Student: The target is Ribonuclease P protein component 1: MNKDKIIEFLRGEFIGEKVEIIDSTNRDLINIKGRIIDETKNMFELETDKGIKKVQKKICKFKFLNEKIIIDGKIINYRPEDRLIKKFKDW

The starting nanobody is: QVQLVETGGGLVQPGGSLRLSCTASGYTFSKYAMNWVRQAPGKGLEWLSGIFPGDGSAYYVDSVKGRFTISRDNAKNTLYLQMNSLQPDDTAVYFCARSDGWIIILEGFEYWGQGTQVTVSS

Computed backbone of the complex, before any changes:
């Protein structure tokens, strides 16, 4: 995936995306898999096989399963509407 | 222009160890996630490991966990792969590859080196 496609993805809608939390400062979150069903500035809500979980973006590393990338949650710690216009210039 | 140069490949016996190096130039090495990938004879590219620039967190494909260790030295613009307990199935050309920013790309790299051959044989 080239840089332009990655930027398009980072600006796009995350609701519906399948993720795995592969690392976190809260070890209880590690290995949680789910589909993003809601997003705020600081949180994802994940639909998992054991129910709905709220997770903090900035303390997690997310594997986006379909896109085959691992993203540090700090870089997406924005409101969805603010992320649409983010430049990602210095990442 | 971005340049990545792998070194350290060679012939080893099963159970042996090798350390690969990748020297980077043409960009600010410390700002980018870096990766190791390999290509076995007649196979496609396989992502092995990636490392983030900031906290240095590292991730591995299951088949190499516990045997391979990725690391980086930002002062030397150099990426490393320590490979232990090598098996014949690890025979491949090994490439380092650059991801963009705080993202580890698992496939479809735009910037990668010429590769270094690793052969594990009795």
């Amino acid at each position: 995936m080239n840089k332009d496609k990655i930027i398009e993805f980072l600006r796009g809608e995350f609701i519906g995306e399948k993720v795995e939390i592969i690392d976190s400062t809260n070890r209880d979150l590690i290995n949680i898999k789910g589909r993003i069903i809601d997003e705020t500035k600081n949180m994802f809500e994940l639909e998992t096989d054991k129910g709905i979980k709220k997770v903090q973006k900035k303390i997690c590393k997310f594997k986006f399963l379909n896109e085959k990338i691992i993203i540090d949650g700090k870089i997406i710690n924005y409101r969805p509407e603010d992320r649409l216009i983010k430049k990602f210039k210095d990442w | 222009q971005v340049q990545l140069v792998e070194t350290g490949g060679g012939l080893v016996q099963p159970g042996g160890s090798l350390r690969l190096s990748c020297t980077a130039s043409g960009y600010t090495f410390s700002k980018y996630a870096m990766n190791w990938v390999r290509q076995a004879p007649g196979k496609g590219l396989e992502w092995l490991s990636g490392i983030f620039p900031g906290d240095g967190s590292a991730y591995y494909v299951d088949s190499v966990k516990g045997r391979f260790t990725i690391s980086r030295d930002n002062a030397k613009n150099t990426l490393y792969l320590q490979m232990n307990s090598l098996q014949p199935d690890d025979t491949a050309v090994y490439f380092c590859a650059r991801s963009d920013g705080w993202i580890i790309i698992l496939e479809g790299f735009e910037y990668w080196g010429q590769g270094t051959q690793v052969t594990v044989s009795s």

All the structures and binding effects we discuss are computed predictions, not measurements.

Does the binder mutation F52→Q, numbered sequentially along the chain, reduce affinity for the target?

Tutor: Yes, predicted affinity decreases. In the starting design, F52 in CDR2 rests against the target's K61, I70 and D72. The variant has no reliable modelled pose, so its contacts are unknown, but a flexible, polar glutamine probably covers I70 less well than a phenyl ring. The starting sequence remains our working design.

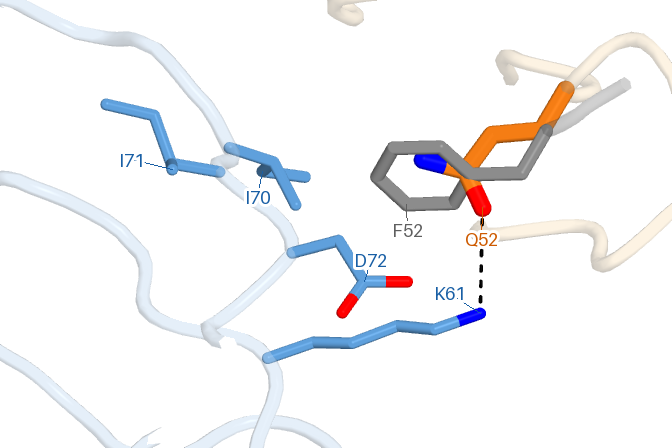
F52→Q beside target K61, I70, I71 and D72, with the old side chain gray, the new one orange and target residues blue. These views use one predicted model apiece and draw its polar contacts as dashes; only those that persist from model to model count as bonds in the text.

Student: Estimate whether L106→V improves, impairs or maintains binding.

Tutor: It likely impairs binding severely. L106 in CDR3 makes a backbone hydrogen bond with target K68 and lies against K68 and I70, both in a strand. The variant cannot be placed with confidence. Valine is still hydrophobic, but it is shorter and branches closer to the backbone, so it may fall short of the surface leucine covers.

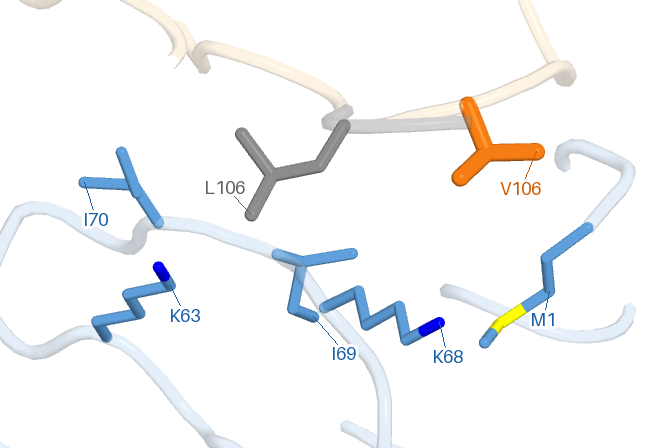
L106→V with target K63, K68, I69 and I70.

Student: Suppose F52→K and I103→V go in together. What happens to binding?

Tutor: Predicted binding falls sharply. I103 in CDR3 sits in a hydrophobic patch formed by target L10, I69, I71, I75 and W91. Valine might underfill it, while lysine at 52 would bring a positive charge near target K61. With two mutations and no dependable pose, the blame cannot be divided.

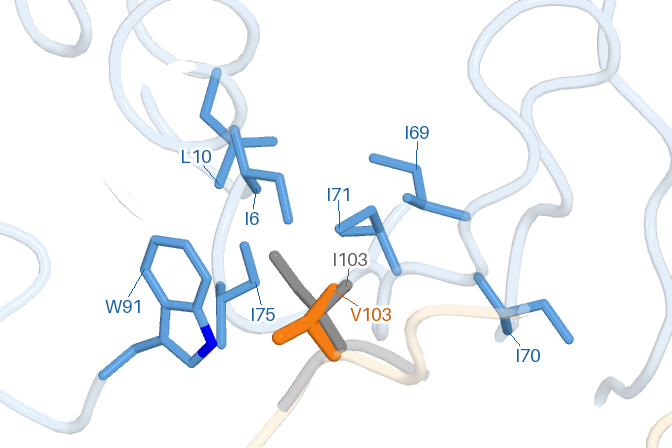
I103→V among target L10, I69, I71, I75 and W91.

Student: Predict the consequence of I105→D for target engagement.

Tutor: Probably weaker engagement. I105 in CDR3 touches I6 on a target helix. How the variant would sit is uncertain, but aspartate presumably gives up that nonpolar contact and brings in a charge that is costly to shield from water.

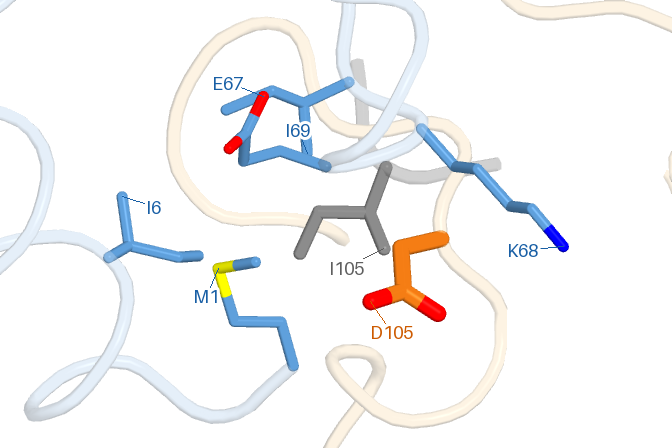
I105→D, laid onto the earlier design's pose, near target M1, I6, E67, K68 and I69.

Student: Is binding preserved, improved or reduced following F52→D?

Tutor: Greatly reduced, in the prediction. No trustworthy pose emerges, so the reason is an inference: aspartate removes the ring that covers target I70 and puts a negative charge near target D72. Any attraction to the neighbouring K61 apparently fails to compensate.

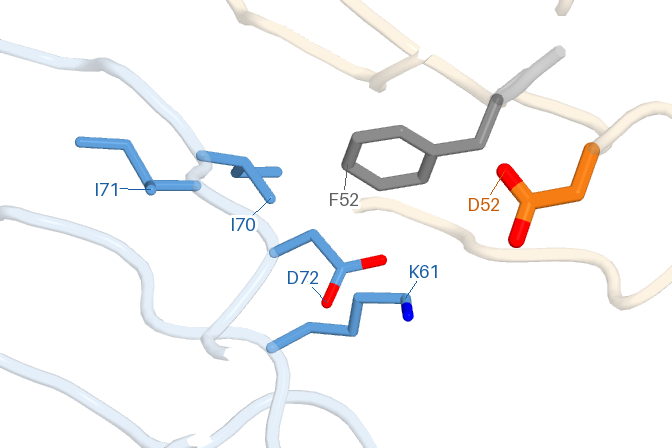
F52→D beside target K61, I70 and D72.

Student: Does Y59→W reduce the binder's affinity?

Tutor: Yes, modelled affinity drops. Y59 in CDR2 lies against target I22, D23 and K61 and forms a hydrogen bond with D23. Tryptophan is aromatic too, but it is bulkier and lacks the hydroxyl. It may fit this spot poorly, though the variant's pose is too uncertain to tell.

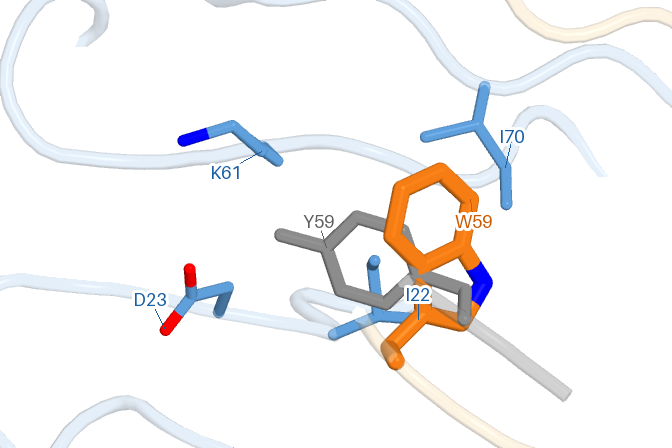
Y59→W with target I22, D23 and K61.

Student: Would you expect F52→Y with Y59→F to improve, impair or maintain binding?

Tutor: It is expected to impair binding badly. Chemically, the pair just moves a hydroxyl from one CDR2 ring to another. Position 59 loses the group that can bond to target D23, and position 52 gains a polar group near target I70. Either could hurt, and there is no reliable structure to consult. The working design is still the starting one.

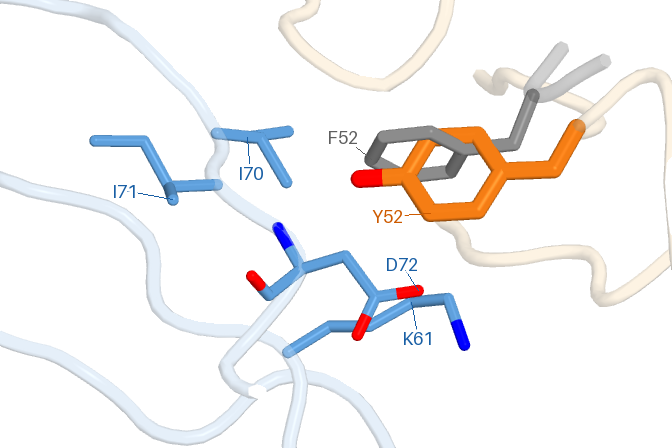
F52→Y next to target K61, I70 and D72.

Student: What happens to binding if W102→P is introduced?

Tutor: Predicted binding increases greatly, and this variant becomes the working design. W102 in CDR3 has a backbone hydrogen bond with target D72 and contacts D72, I75 and W91. Proline keeps only the W91 contact. Binder I105 shifts from target I6 to I69, while binder D100 and E110 lose touch with target W91 and N2, respectively.

These contacts don't explain the gain. One possibility is that proline, whose ring restricts the backbone, holds CDR3 in a shape suited to the target.

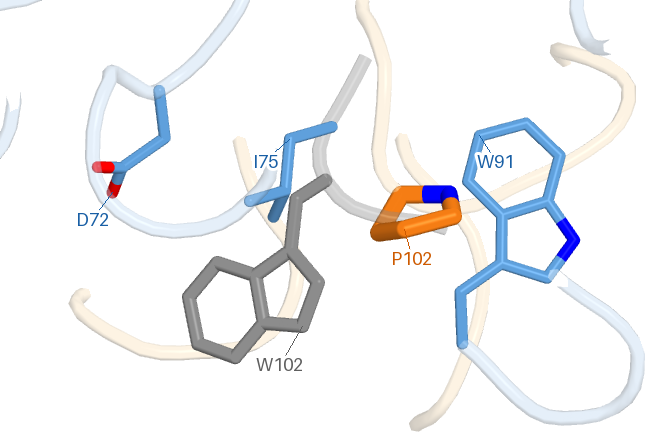
W102→P with target D72, I75 and W91.

Student: What does Y59→H do to predicted engagement?

Tutor: Probably little. Histidine still meets target I22, D23 and K61, though the hydrogen bond to D23 disappears, and binder L106 picks up contacts with target K63 and I70. That suggests the hydrogen bond is dispensable when a compact, polar ring fills the position. With no clear gain, the working design keeps Y59.

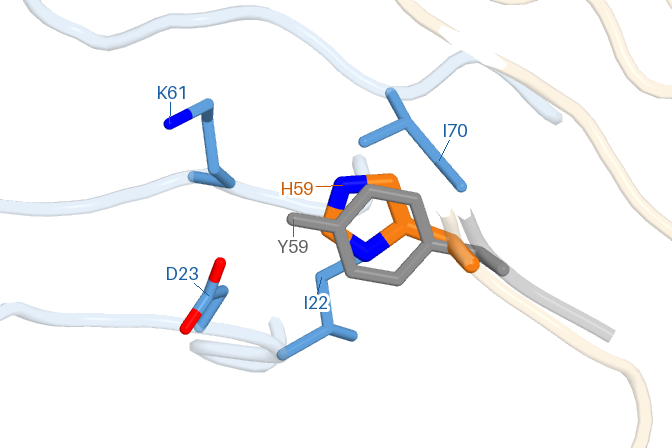
Y59→H beside target I22, D23 and K61.

Student: Is binding preserved, improved or reduced after I105→F plus L106→W?

Tutor: The prediction is a steep reduction. F105 reaches target I6 as well as I69, and W106 spreads over target K63, K68, I69 and I70. However, the backbone hydrogen bond from position 106 to K68 is gone. The large rings may push the loop out of its pairing with the target strand, a loss that extra side-chain contact need not repay. Neither mutation is tested alone.

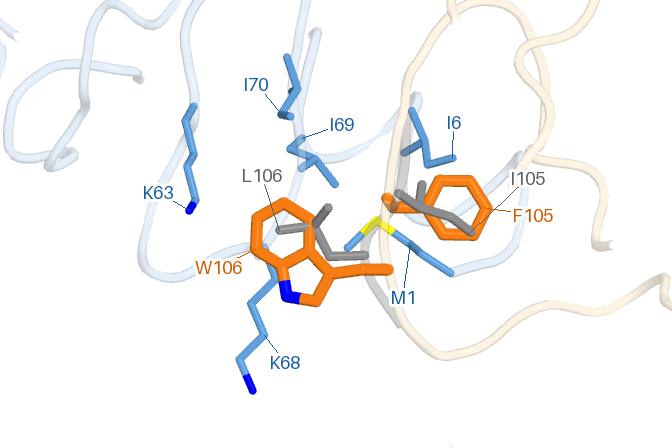
I105→F and L106→W with target I6, K63, K68, I69 and I70.

Student: Does F52→L lower affinity?

Tutor: Yes, computed affinity declines. In the working design, F52 touches target K61 and I70, whereas leucine reaches only K61. Being hydrophobic seems insufficient here; the broad, flat ring is probably what spans the two residues.

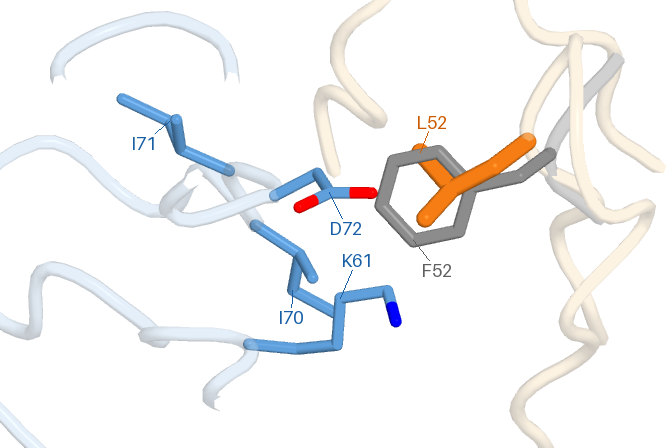
F52→L near target K61, I70 and D72.

Student: Estimate the effect on binding of F52→P together with D100→S.

Tutor: Likely a major impairment. Proline at 52 makes no lasting contact with the target, and its CDR2 neighbours change too: D55 loses its salt bridge with target K61, and Y59 its hydrogen bond with target D23. In CDR3, S100 keeps aspartate's contacts with target N2 and K3 and adds a hydrogen bond to the backbone of M1. The losses point toward a disturbed CDR2, although the pair doesn't isolate the cause.

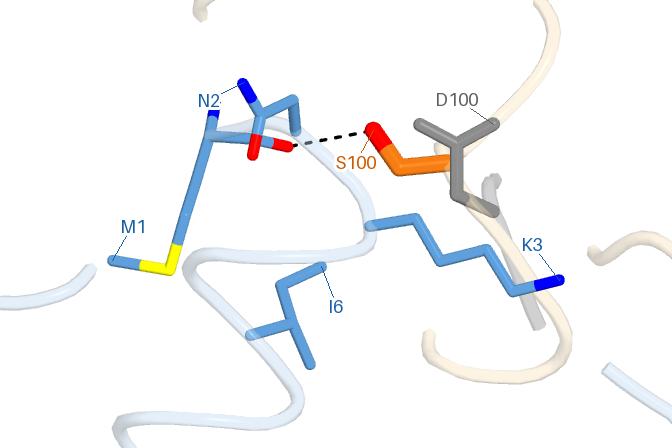
D100→S with target M1, N2, K3 and I6.

Student: Say A58→G and I105→Q are both introduced. What happens to binding?

Tutor: Binding is predicted to increase, and both mutations enter the working design. Position 58 in CDR2 has no persistent target contact before or after. Q105 trades isoleucine's contact with target I69 for one with I6, and forms a hydrogen bond to the backbone of target M1. Binder F52 also gains contact with target I71.

Glutamine is uncharged and longer than the aspartate tried earlier, which may let it lie along I6 while its amide finds a partner. Still, glycine could contribute by loosening CDR2, so the credit belongs to the pair.

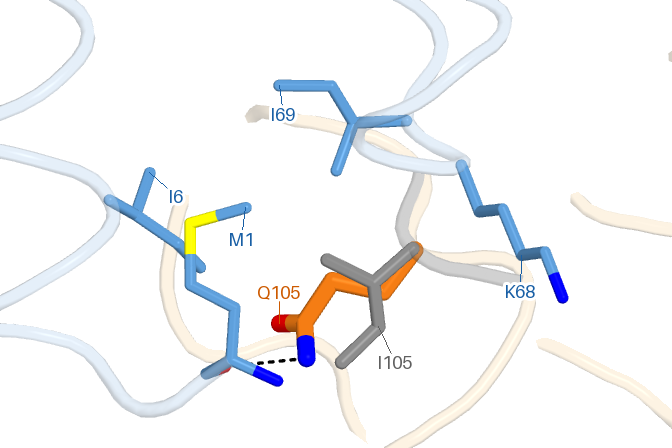
I105→Q among target M1, I6, K68 and I69.

Student: Predict how G101→A affects target engagement.

Tutor: Probably no real change. G101 in CDR3 only grazes target W91, while alanine's methyl group meets both I6 and W91. Binder L106 gains contact with target I69, but binder D100 loses a hydrogen bond to the backbone of target K3. These changes may cancel out, and the working design retains glycine.

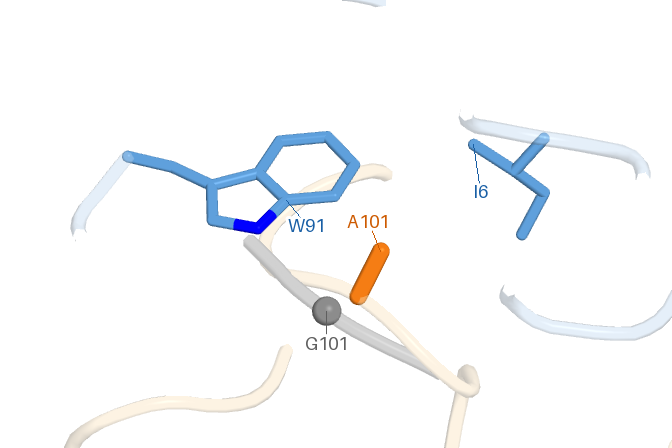
G101→A beside target I6 and W91.

Student: Following D100→V, is binding preserved, improved or reduced?

Tutor: Improved, according to the prediction, so V100 joins the working design. Aspartate touches target N2 and K3 and bonds to the K3 backbone. Valine gives up that bond and N2, but settles against K3, I6 and W91. Y32 in the binder's CDR1 now reaches W91 as well. A compact nonpolar side chain plausibly suits the I6 and W91 surface better than a carboxylate does, even with a lysine close by.

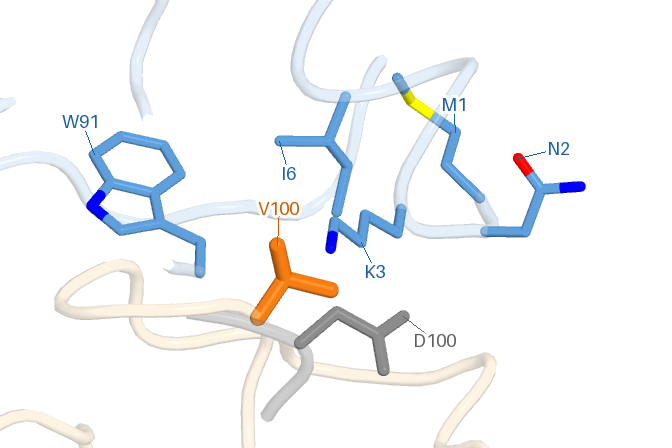
D100→V with target N2, K3, I6 and W91.

Student: Does combining V100→Y with I103→Y reduce affinity?

Tutor: Yes, affinity is expected to decrease. Y100 contacts target N2, K3 and I6 but lets go of W91. Y103 keeps target I71 and W91 while exchanging I69 and I75 for I6 and L10. Binder Y32 also loses W91, and binder Q105 loses its bond to M1. The tyrosines may be too bulky to preserve the fit, though one alone could be responsible.

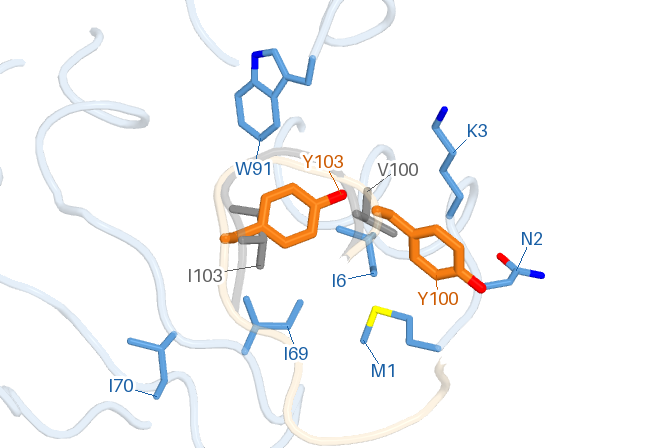
V100→Y and I103→Y with target N2, K3, I6, I69 and W91.

Student: Is S57→R expected to improve, impair or maintain binding?

Tutor: It likely maintains binding. S57 in CDR2 just brushes target D23 and K61. Arginine forms a salt bridge with D23 but also sits near the positive K61, so attraction and repulsion may offset each other. Binder I103 adds a contact with target L10, without evident benefit. S57 stays.

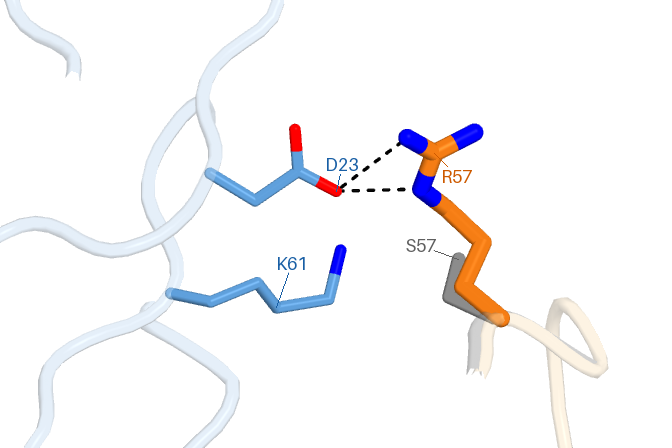
S57→R near target D23 and K61.

Student: And if Y32→H goes in, what happens to binding?

Tutor: Predicted binding stays about level, so the mutation is not carried forward. Either ring at this CDR1 position rests on target W91. Binder K31 gains a salt bridge with target D90, and binder I103 touches target L10. Salt bridges often add little when water competes for the charges, which may apply here.

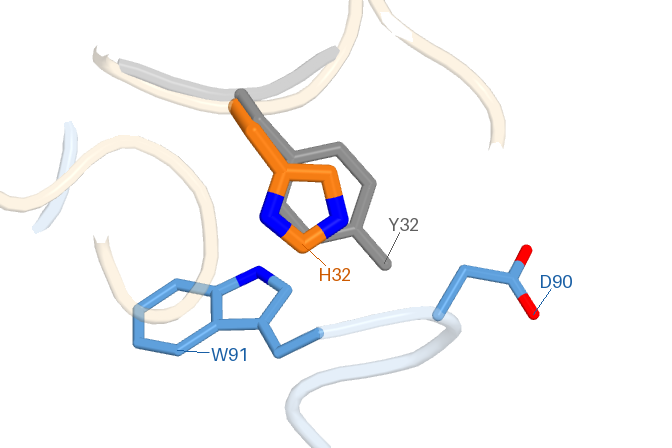
Y32→H beside target D90 and W91.

Student: Which design comes out best overall?

Tutor: The working design carrying A58→G, D100→V, W102→P and I105→Q. It is predicted to bind far better than the start, and its interface is modelled with confidence.

Its sequence is: QVQLVETGGGLVQPGGSLRLSCTASGYTFSKYAMNWVRQAPGKGLEWLSGIFPGDGSGYYVDSVKGRFTISRDNAKNTLYLQMNSLQPDDTAVYFCARSVGPIIQLEGFEYWGQGTQVTVSS

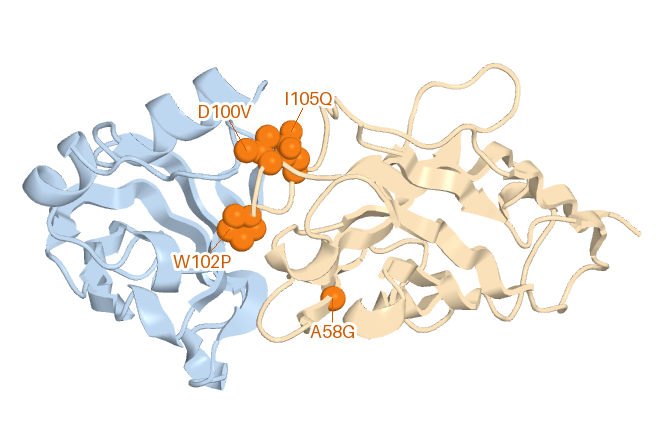
The whole final complex, with the target pale blue, the binder pale orange and the side chains that differ from the start as orange spheres.

Student: What does this target want from a binder?

Tutor: The predictions favor a CDR3 that pairs with the target strand, through backbone hydrogen bonds from binder I104 to target I70 and from binder L106 to target K68. Binder E107 adds a salt bridge to K68. Alongside, they favor moderately sized nonpolar side chains, V100, P102 and I103, against the target's I6, I69, I71, I75 and W91. Neutral Q105, accompanied by G58, reaches the backbone of target M1.

In CDR2, they favor phenylalanine at 52, over target K61 and I70, and tyrosine or histidine at 59, beside target I22 and D23. Binder positions 32, 57 and 101 tolerate the mutations tried, with no clear gain.

They weigh against replacing F52, shortening L106 to valine, or placing aspartate at 105 or tryptophan at 59. The paired large aromatics tried in CDR3 also fare poorly, which suggests that preserving the loop's fit matters more than touching more of the target.